Interviewer: The target is a toxin from Betaproteobacteria, possibly a single domain of it: MLRIRFTNSAEADLLELWLTIAEENLVAADESLDSIQSTVSLLATQPEMGRARPELANGLRCFPTRTSYIIFYMLDKDGLLVVRMLHHARDIDADYFS

The starting nanobody, numbered sequentially along the chain: QVQLQESGGGLVQAGDSLRLSCAASGRTDSIRNIGWFRQAPGKEREFVAGIYIRFPYRHYADFVKGRFTISRDNVKNTVYLQMNSLKPEDTAVYYCAAEPLFSFLFGADDFDYWGQGTQVTVSS

Computed backbone of the complex, before any changes:
Amino acid sequence: MLRIRFTNSAEADLLELWLTIAEENLVAADESLDSIQSTVSLLATQPEMGRARPELANGLRCFPTRTSYIIFYMLDKDGLLVVRMLHHARDIDADYFS
Amino acid sequence: QVQLQESGGGLVQAGDSLRLSCAASGRTDSIRNIGWFRQAPGKEREFVAGIYIRFPYRHYADFVKGRFTISRDNVKNTVYLQMNSLKPEDTAVYYCAAEPLFSFLFGADDFDYWGQGTQVTVSS
């Protein structure tokens, strides 16, 4: 199982995700984070499951969650690095990853 | 430079409740997560419950779901574990741990700071 780290941006994205869902339902917000935790754990065991997105950033992969958010991550010598958690409806370009 | 001190352990009967406390001191502004782990004699240390400091997200191991509640007093820098409906298999040393880097997973390897532990003994 790869070691997992989150960038400061990814941590902030998780907070935004939780707050957005909590506006509608606090229980759903907590459940969504539990599901994301399970998904990140799975990716740490099978990091190649995500779709490669080289057009956005070198080495970048993405994997959808059960929420409206997408996990963006990459592999480095230290393990799996989650770089962003972005809503699927956003117009996502390379600027999110610089 | 984070120090953690557990308290609230003891000897109780099956079905009883206990409240554990974890007081954090030192450079607590860097802490991202606080978790509770436990270790019974001859067993590996296992995750019990965790709380993220920057927003009210909580995570529980499956074996304690519905019986234990983790909470935090932001003013006192103290995290609590309310343990209800205790069973003999809950007998263990309970450790508080803190993580300065955000890993989101609450694995024991992710935690850098550990308390000395508090014994919980549940007799039938």
């Amino acid at each position: 199982m790869l070691r997992i780290r989150f960038t400061n941006s990814a941590e902030a994205d998780l907070l935004e995700l939780w707050l957005t869902i909590a506006e509608e339902n606090l229980v759903a917000a907590d459940e969504s984070l539990d599901s994301i935790q399970s998904t990140v754990s799975l990716l740490a065991t099978q990091p190649e499951m995500g779709r490669a997105r080289p057009e956005l950033a070198n080495g970048l992969r993405c994997f959808p969650t059960r929420t409206s958010y997408i996990i963006f991550y990459m592999l480095d010598k230290d393990g799996l690095l989650v770089v962003r958690m972005l809503h699927h409806a956003r117009d996502i370009d390379a600027d999110y990853f610089s | 430079q984070v120090q953690l001190q557990e308290s609230g352990g003891g000897l109780v009967q099956a079905g009883d409740s206990l409240r554990l406390s974890c007081a954090a001191s030192g450079r607590t502004d860097s802490i991202r997560n606080i978790g509770w782990f436990r270790q019974a004699p001859g067993k590996e240390r296992e995750f019990v419950a965790g709380i993220y400091i920057r927003f009210p997200y909580r995570h529980y191991a499956d074996f304690v779901k519905g019986r234990f509640t983790i909470s935090r007093d932001n003013v006192k820098n103290t995290v609590y574990l309310q343990m209800n409906s205790l069973k003999p298999e809950d007998t263990a040393v309970y450790y508080c741990a803190a993580e300065p880097l955000f890993s989101f997973l609450f694995g024991a390897d992710d935690f850098d700071y550990w308390g000395q532990g508090t014994q919980v003994t549940v007799s039938s």

Designer: Every structure and binding outcome discussed here is computed rather than measured.

Interviewer: What happens when binder tyrosine 52, in CDR2, goes to isoleucine?

Designer: Tyr52 lies against target Glu11 and hydrogen-bonds to it. Predicted binding is about the same, so the baseline stays. Ile52 finds no lasting partner, and binder Phe102 loses its backbone hydrogen bond to target Phe6, while binder Tyr57 reaches target Asp30. The tyrosine seems dispensable.

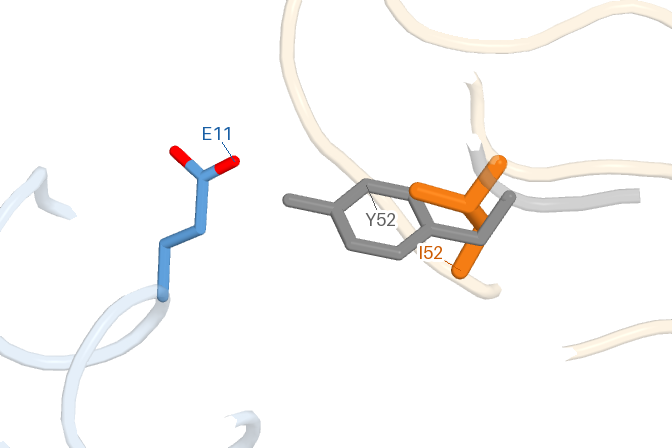
Tyrosine 52 to isoleucine beside target Glu11, with the old side chain gray, the new one orange and target residues blue. These views use one predicted model apiece and draw its polar contacts as dashes; only those that persist from model to model count as bonds in the text.

Interviewer: And leucine 105 to asparagine, in CDR3?

Designer: Leu105 rests on target Ile4, Gln37 and Ser41. The variant scores level with the baseline and is not kept. Its placement is uncertain, so I cannot say what the asparagine touches.

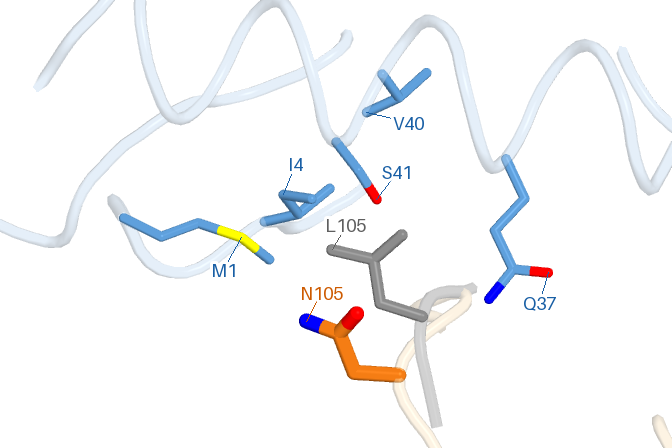
Leucine 105 to asparagine, with target Ile4, Gln37, Val40 and Ser41.

Interviewer: What about leucine 105 to threonine?

Designer: Replacing that same leucine again leaves predicted binding essentially unchanged, and the baseline holds. The shorter threonine reaches only target Ile4, which suggests that leucine's other contacts add little.

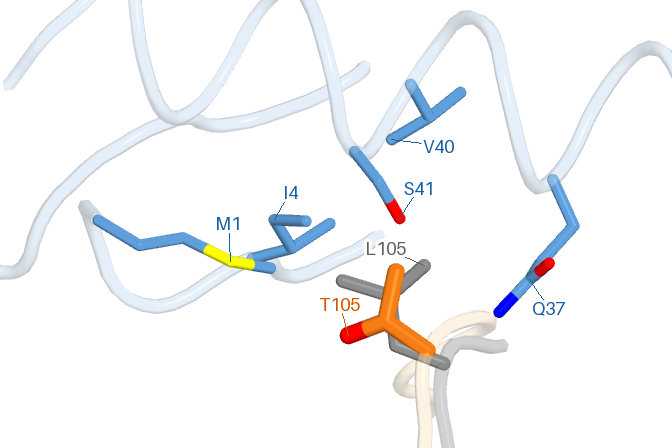
Leucine 105 to threonine, with target Ile4, Gln37, Val40 and Ser41.

Interviewer: How do tyrosine 57 to arginine and leucine 101 to isoleucine fare together?

Designer: Tyr57, in CDR2, sits on target Leu33 and Asp34 and hydrogen-bonds to Asp34 and Gln37. Leu101, in CDR3, has no consistent contact. This variant is expected to be a far stronger binder and becomes the baseline.

Arg57 still leans on Leu33 and forms a salt bridge with Asp34. Ile101 meets target Arg5, and binder Glu99 pairs with target Arg3, although binder His59 and the Phe104 backbone lose their bonds to Gln37. The new charge pairs may explain the gain, but neither mutation can be credited alone.

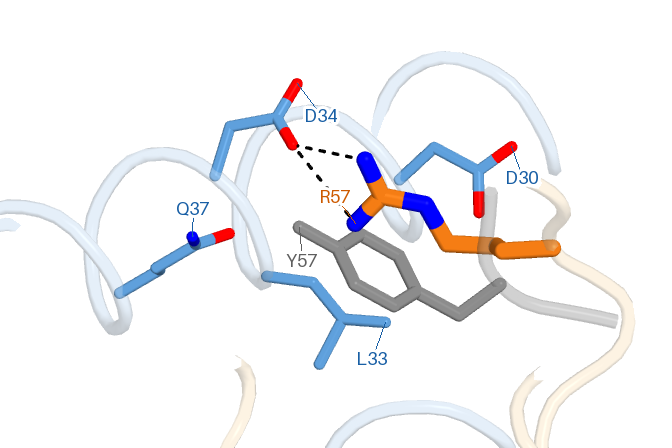
Tyrosine 57 to arginine, with target Asp30, Leu33, Asp34 and Gln37.

Interviewer: Take arginine 54 to asparagine, leucine 105 to phenylalanine and aspartate 110 to asparagine.

Designer: Arg54, in CDR2, makes a salt bridge with target Glu11. In CDR3, Leu105 now touches just target Ile4, and Asp110 grazes target Arg3. The combination outperforms the baseline in silico, and all three mutations carry forward.

Asn54 stays against Glu11 through a hydrogen bond, Phe105 spans Ile4 and target Gln37, and Asn110 still only brushes Arg3. The binder's Phe104 backbone regains its bond to Gln37. The larger ring plausibly covers more surface, though the individual effects cannot be separated.

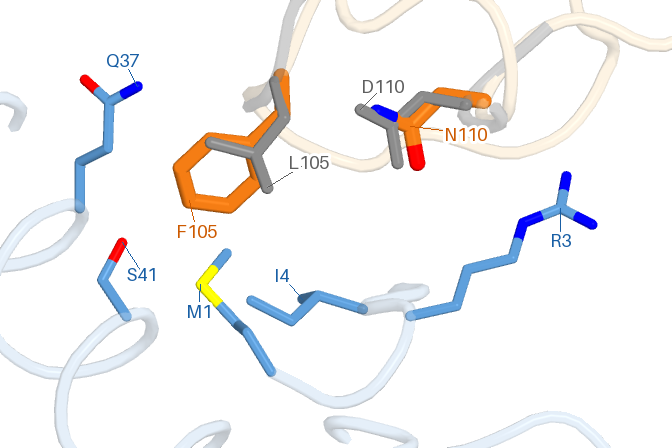
Leucine 105 to phenylalanine and aspartate 110 to asparagine, with target Arg3, Ile4, Gln37 and Ser41.

Interviewer: What does aspartate 109 to glutamate do?

Designer: Asp109, in CDR3, is only just within reach of target Arg3. The variant scores about even with the baseline, which stays. Glutamate keeps the charge, and its extra length brings no firmer contact.

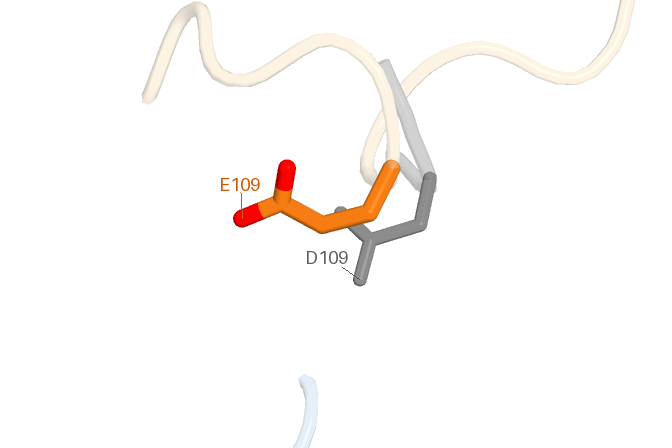
Aspartate 109 to glutamate, with no target residue near enough to draw.

Interviewer: And next door, asparagine 110 to arginine?

Designer: Asn110 skims target Arg3. Predicted binding is weaker, so asparagine remains. Arg110 only brushes Arg3 and target Ile4, and binder Phe104 loses its backbone bond to target Gln37. A positive charge near target Arg3 and Arg5 may be repelled.

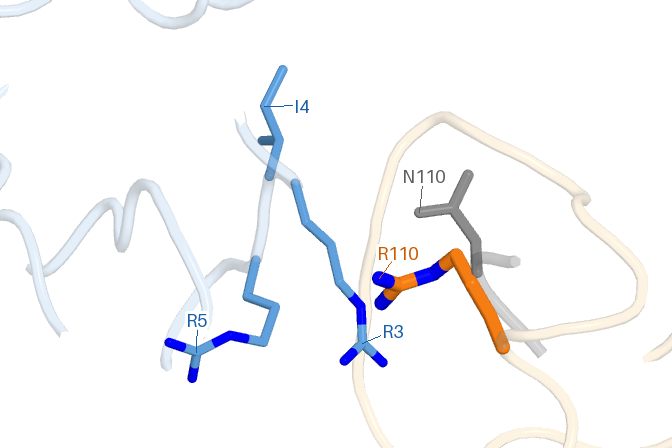
Asparagine 110 to arginine, with target Arg3, Ile4 and Arg5.

Interviewer: What comes of phenylalanine 55 to leucine with serine 103 to proline?

Designer: Phe55, in CDR2, nestles against target Leu14, Leu15 and Leu33, while Ser103, in CDR3, lightly touches target Ile4 and Phe6. The pair scores far below the baseline and is dropped. No reliable bound arrangement emerges. Leucine may cover the greasy patch less fully, or proline, which constrains the backbone and lacks an amide hydrogen, may disturb the loop.

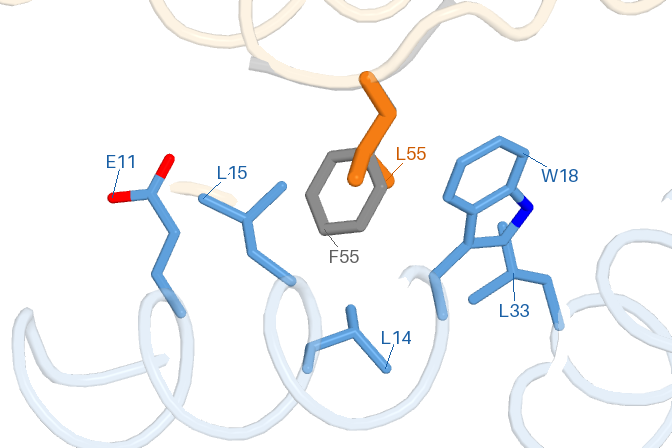
Phenylalanine 55 to leucine, with target Glu11, Leu14, Leu15, Trp18 and Leu33.

Interviewer: How about isoleucine 101 to tryptophan?

Designer: Ile101 lies on target Arg5. This mutation is predicted to strengthen binding and joins the baseline. Trp101 covers both Arg5 and target Thr7. A broad aromatic ring suits an arginine neighbor, and that apparently outweighs losing binder Glu99's salt bridge to target Arg3 and binder Phe104's backbone bond to target Gln37.

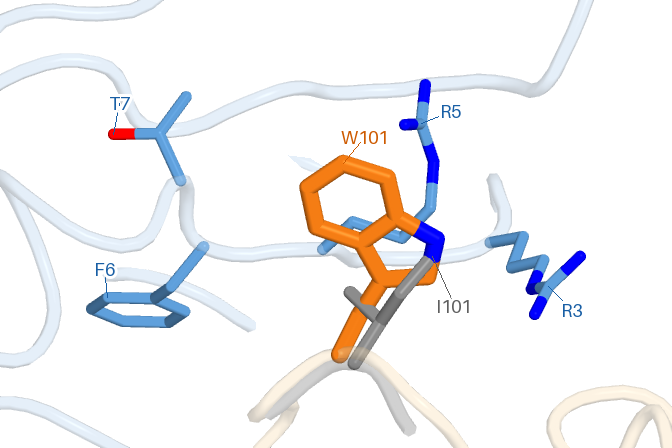
Isoleucine 101 to tryptophan, with target Arg3, Arg5, Phe6 and Thr7.

Interviewer: With tryptophan in place, what does aspartate 109 to glutamate do?

Designer: Asp109 still hardly reaches target Arg3. Predicted binding again holds steady, and aspartate stays. Glu109 is just as marginal, so the length of this acidic side chain seems unimportant.

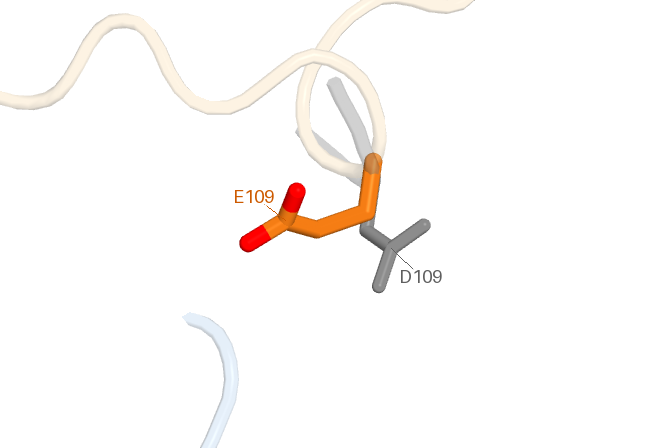
Aspartate 109 to glutamate in the Trp101 background, with no target residue near enough to draw.

Interviewer: What about phenylalanine 104 to isoleucine?

Designer: Phe104, in CDR3, sits among target Phe6, Leu14, Leu33, Ile36 and Gln37. The variant is expected to be a much weaker binder and is set aside. Ile104 retains only Phe6 and Gln37. Binder Trp101 slips off target Thr7, though binder Phe55 picks up target Trp18. Being hydrophobic is apparently not enough, as this pocket seems to need the ring's reach.

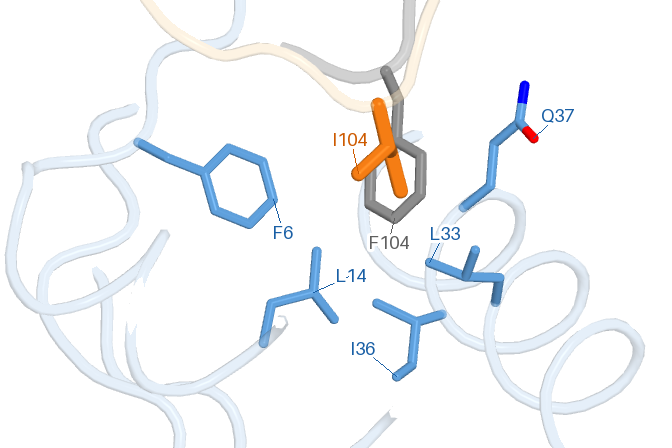
Phenylalanine 104 to isoleucine, with target Phe6, Leu14, Leu33, Ile36 and Gln37.

Interviewer: And proline 56 to arginine, in CDR2?

Designer: Pro56 rests against target Trp18. The variant underperforms in silico, so proline stays. Arg56 has no stable partner, binder Trp101 leaves target Thr7, and binder Phe104 leaves target Leu33. Proline probably both fits the tryptophan's flat face and steadies the loop.

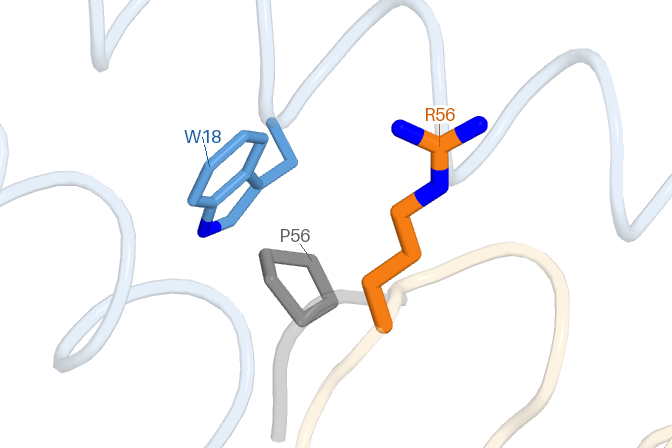
Proline 56 to arginine, with target Trp18.

Interviewer: Consider phenylalanine 55 to asparagine, phenylalanine 104 to arginine and asparagine 110 to histidine.

Designer: Phe55 covers the target's leucine patch, Phe104 fills the adjoining pocket, and Asn110 now has a backbone hydrogen bond with target Arg3. Predicted binding is far weaker, and none is kept. The variant cannot be placed with confidence. Putting polar and charged groups at both hydrophobic sites is a likely cause, but the blame cannot be divided.

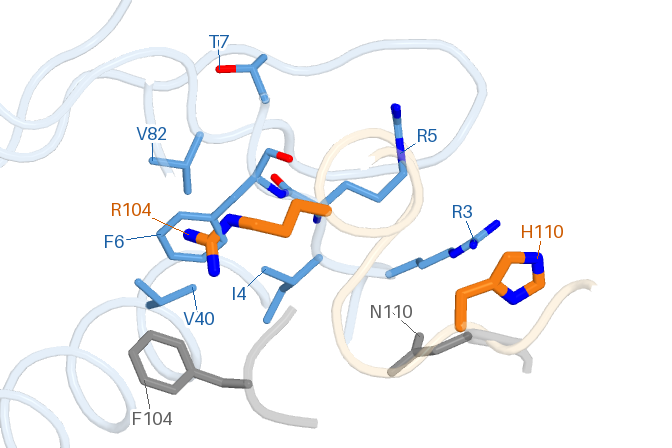
Phenylalanine 104 to arginine and asparagine 110 to histidine, laid onto the baseline's pose, with target Arg3 through Thr7, Val40 and Val82.

Interviewer: What does phenylalanine 55 to lysine do by itself?

Designer: It removes the ring from target Leu14, Leu15 and Leu33. That is predicted to weaken binding sharply, so Phe55 remains. Again no dependable pose appears. Leucines offer a charge no partner, and since every variant lacking Phe55 fares badly in silico, the ring itself probably matters.

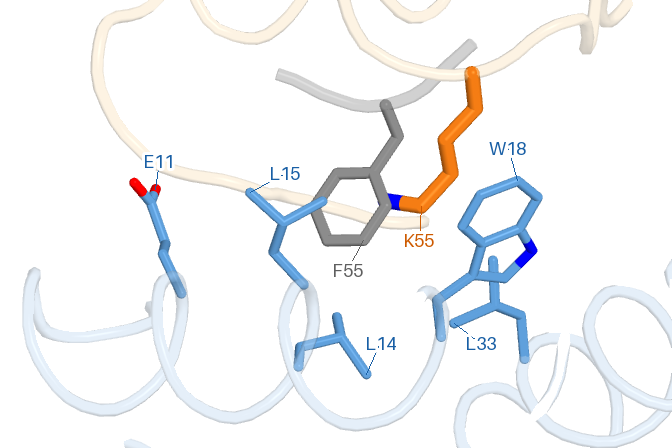
Phenylalanine 55 to lysine, with target Glu11, Leu14, Leu15, Trp18 and Leu33.

Interviewer: And phenylalanine 104 to alanine?

Designer: Phe104 occupies the pocket lined by target Phe6, Leu14, Leu33, Ile36 and Gln37. The variant scores far below the baseline and is discarded. Ala104 touches only Phe6 and Gln37, and binder Trp101 loses target Thr7. Polar contacts do appear: the Ala104 backbone and binder Tyr52 bond to Gln37, and binder Arg57 pairs with target Asp30. They apparently cannot make up for an underfilled pocket.

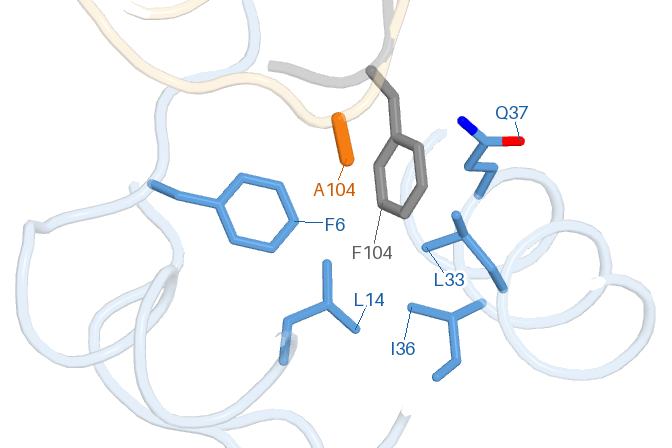
Phenylalanine 104 to alanine, with target Phe6, Leu14, Leu33, Ile36 and Gln37.

Interviewer: What happens with serine 103 to threonine?

Designer: Ser103 makes only glancing contact with target Ile4 and Phe6. The variant outperforms the baseline in silico and replaces it. Thr103 hydrogen-bonds to the backbone of Ile4, binder Glu99 recovers its salt bridge with target Arg3, and binder Phe104 and Phe105 both reach target Val40. Threonine's branching favors an extended backbone, which may settle the loop along the target's strand.

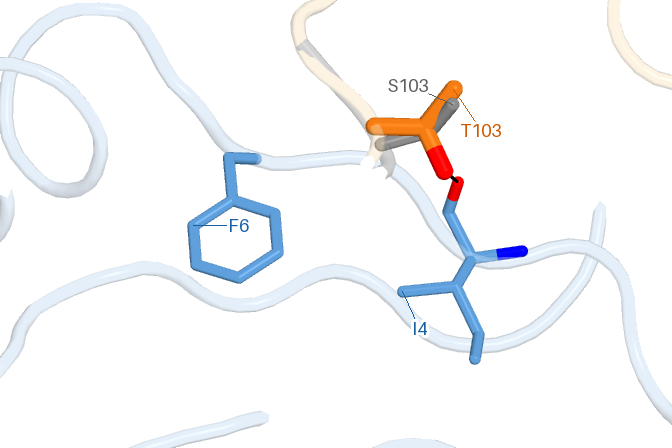
Serine 103 to threonine, with target Ile4 and Phe6.

Interviewer: Which design is best overall?

Designer: That one, carrying Asn54, Arg57, Trp101, Thr103, Phe105 and Asn110. Its interface is confidently modeled, and it is expected to be a far stronger binder than the starting nanobody.

Its sequence is: QVQLQESGGGLVQAGDSLRLSCAASGRTDSIRNIGWFRQAPGKEREFVAGIYINFPRRHYADFVKGRFTISRDNVKNTVYLQMNSLKPEDTAVYYCAAEPWFTFFFGADNFDYWGQGTQVTVSS

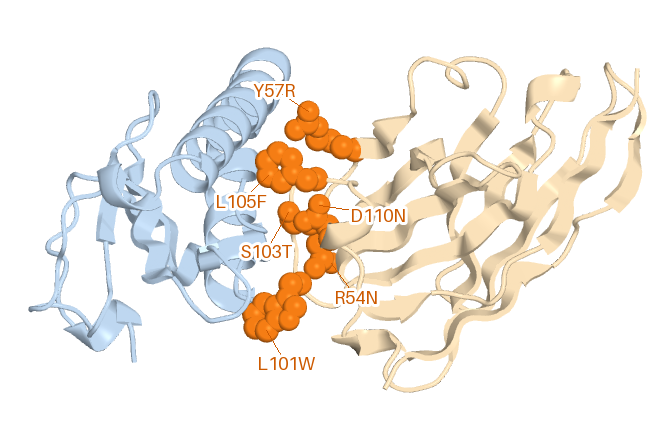
The final complex, with the target pale blue, the binder pale orange and side chains that differ from the start as orange spheres.

Interviewer: So what does this target want from a binder?

Designer: The predictions favor an aromatic core: binder Phe104 in the pocket around target Phe6, Leu14, Leu33 and Ile36, and binder Phe55 on the neighboring leucines, with Pro56 against target Trp18. Along the target's strand, they favor a broad ring at binder position 101 over Arg5 and Thr7, Phe102 pairing backbones with target Phe6, and threonine at 103 bonding to target Ile4.

Around the rim, the best model matches charges: binder Arg32 with target Glu11, Arg57 with target Asp34, and Glu99 and Asp112 with target Arg3. Binder positions 52, 105 and 109 tolerate some change. The predictions argue against smaller or charged replacements for Phe55 and Phe104, and against arginine at 56 or 110.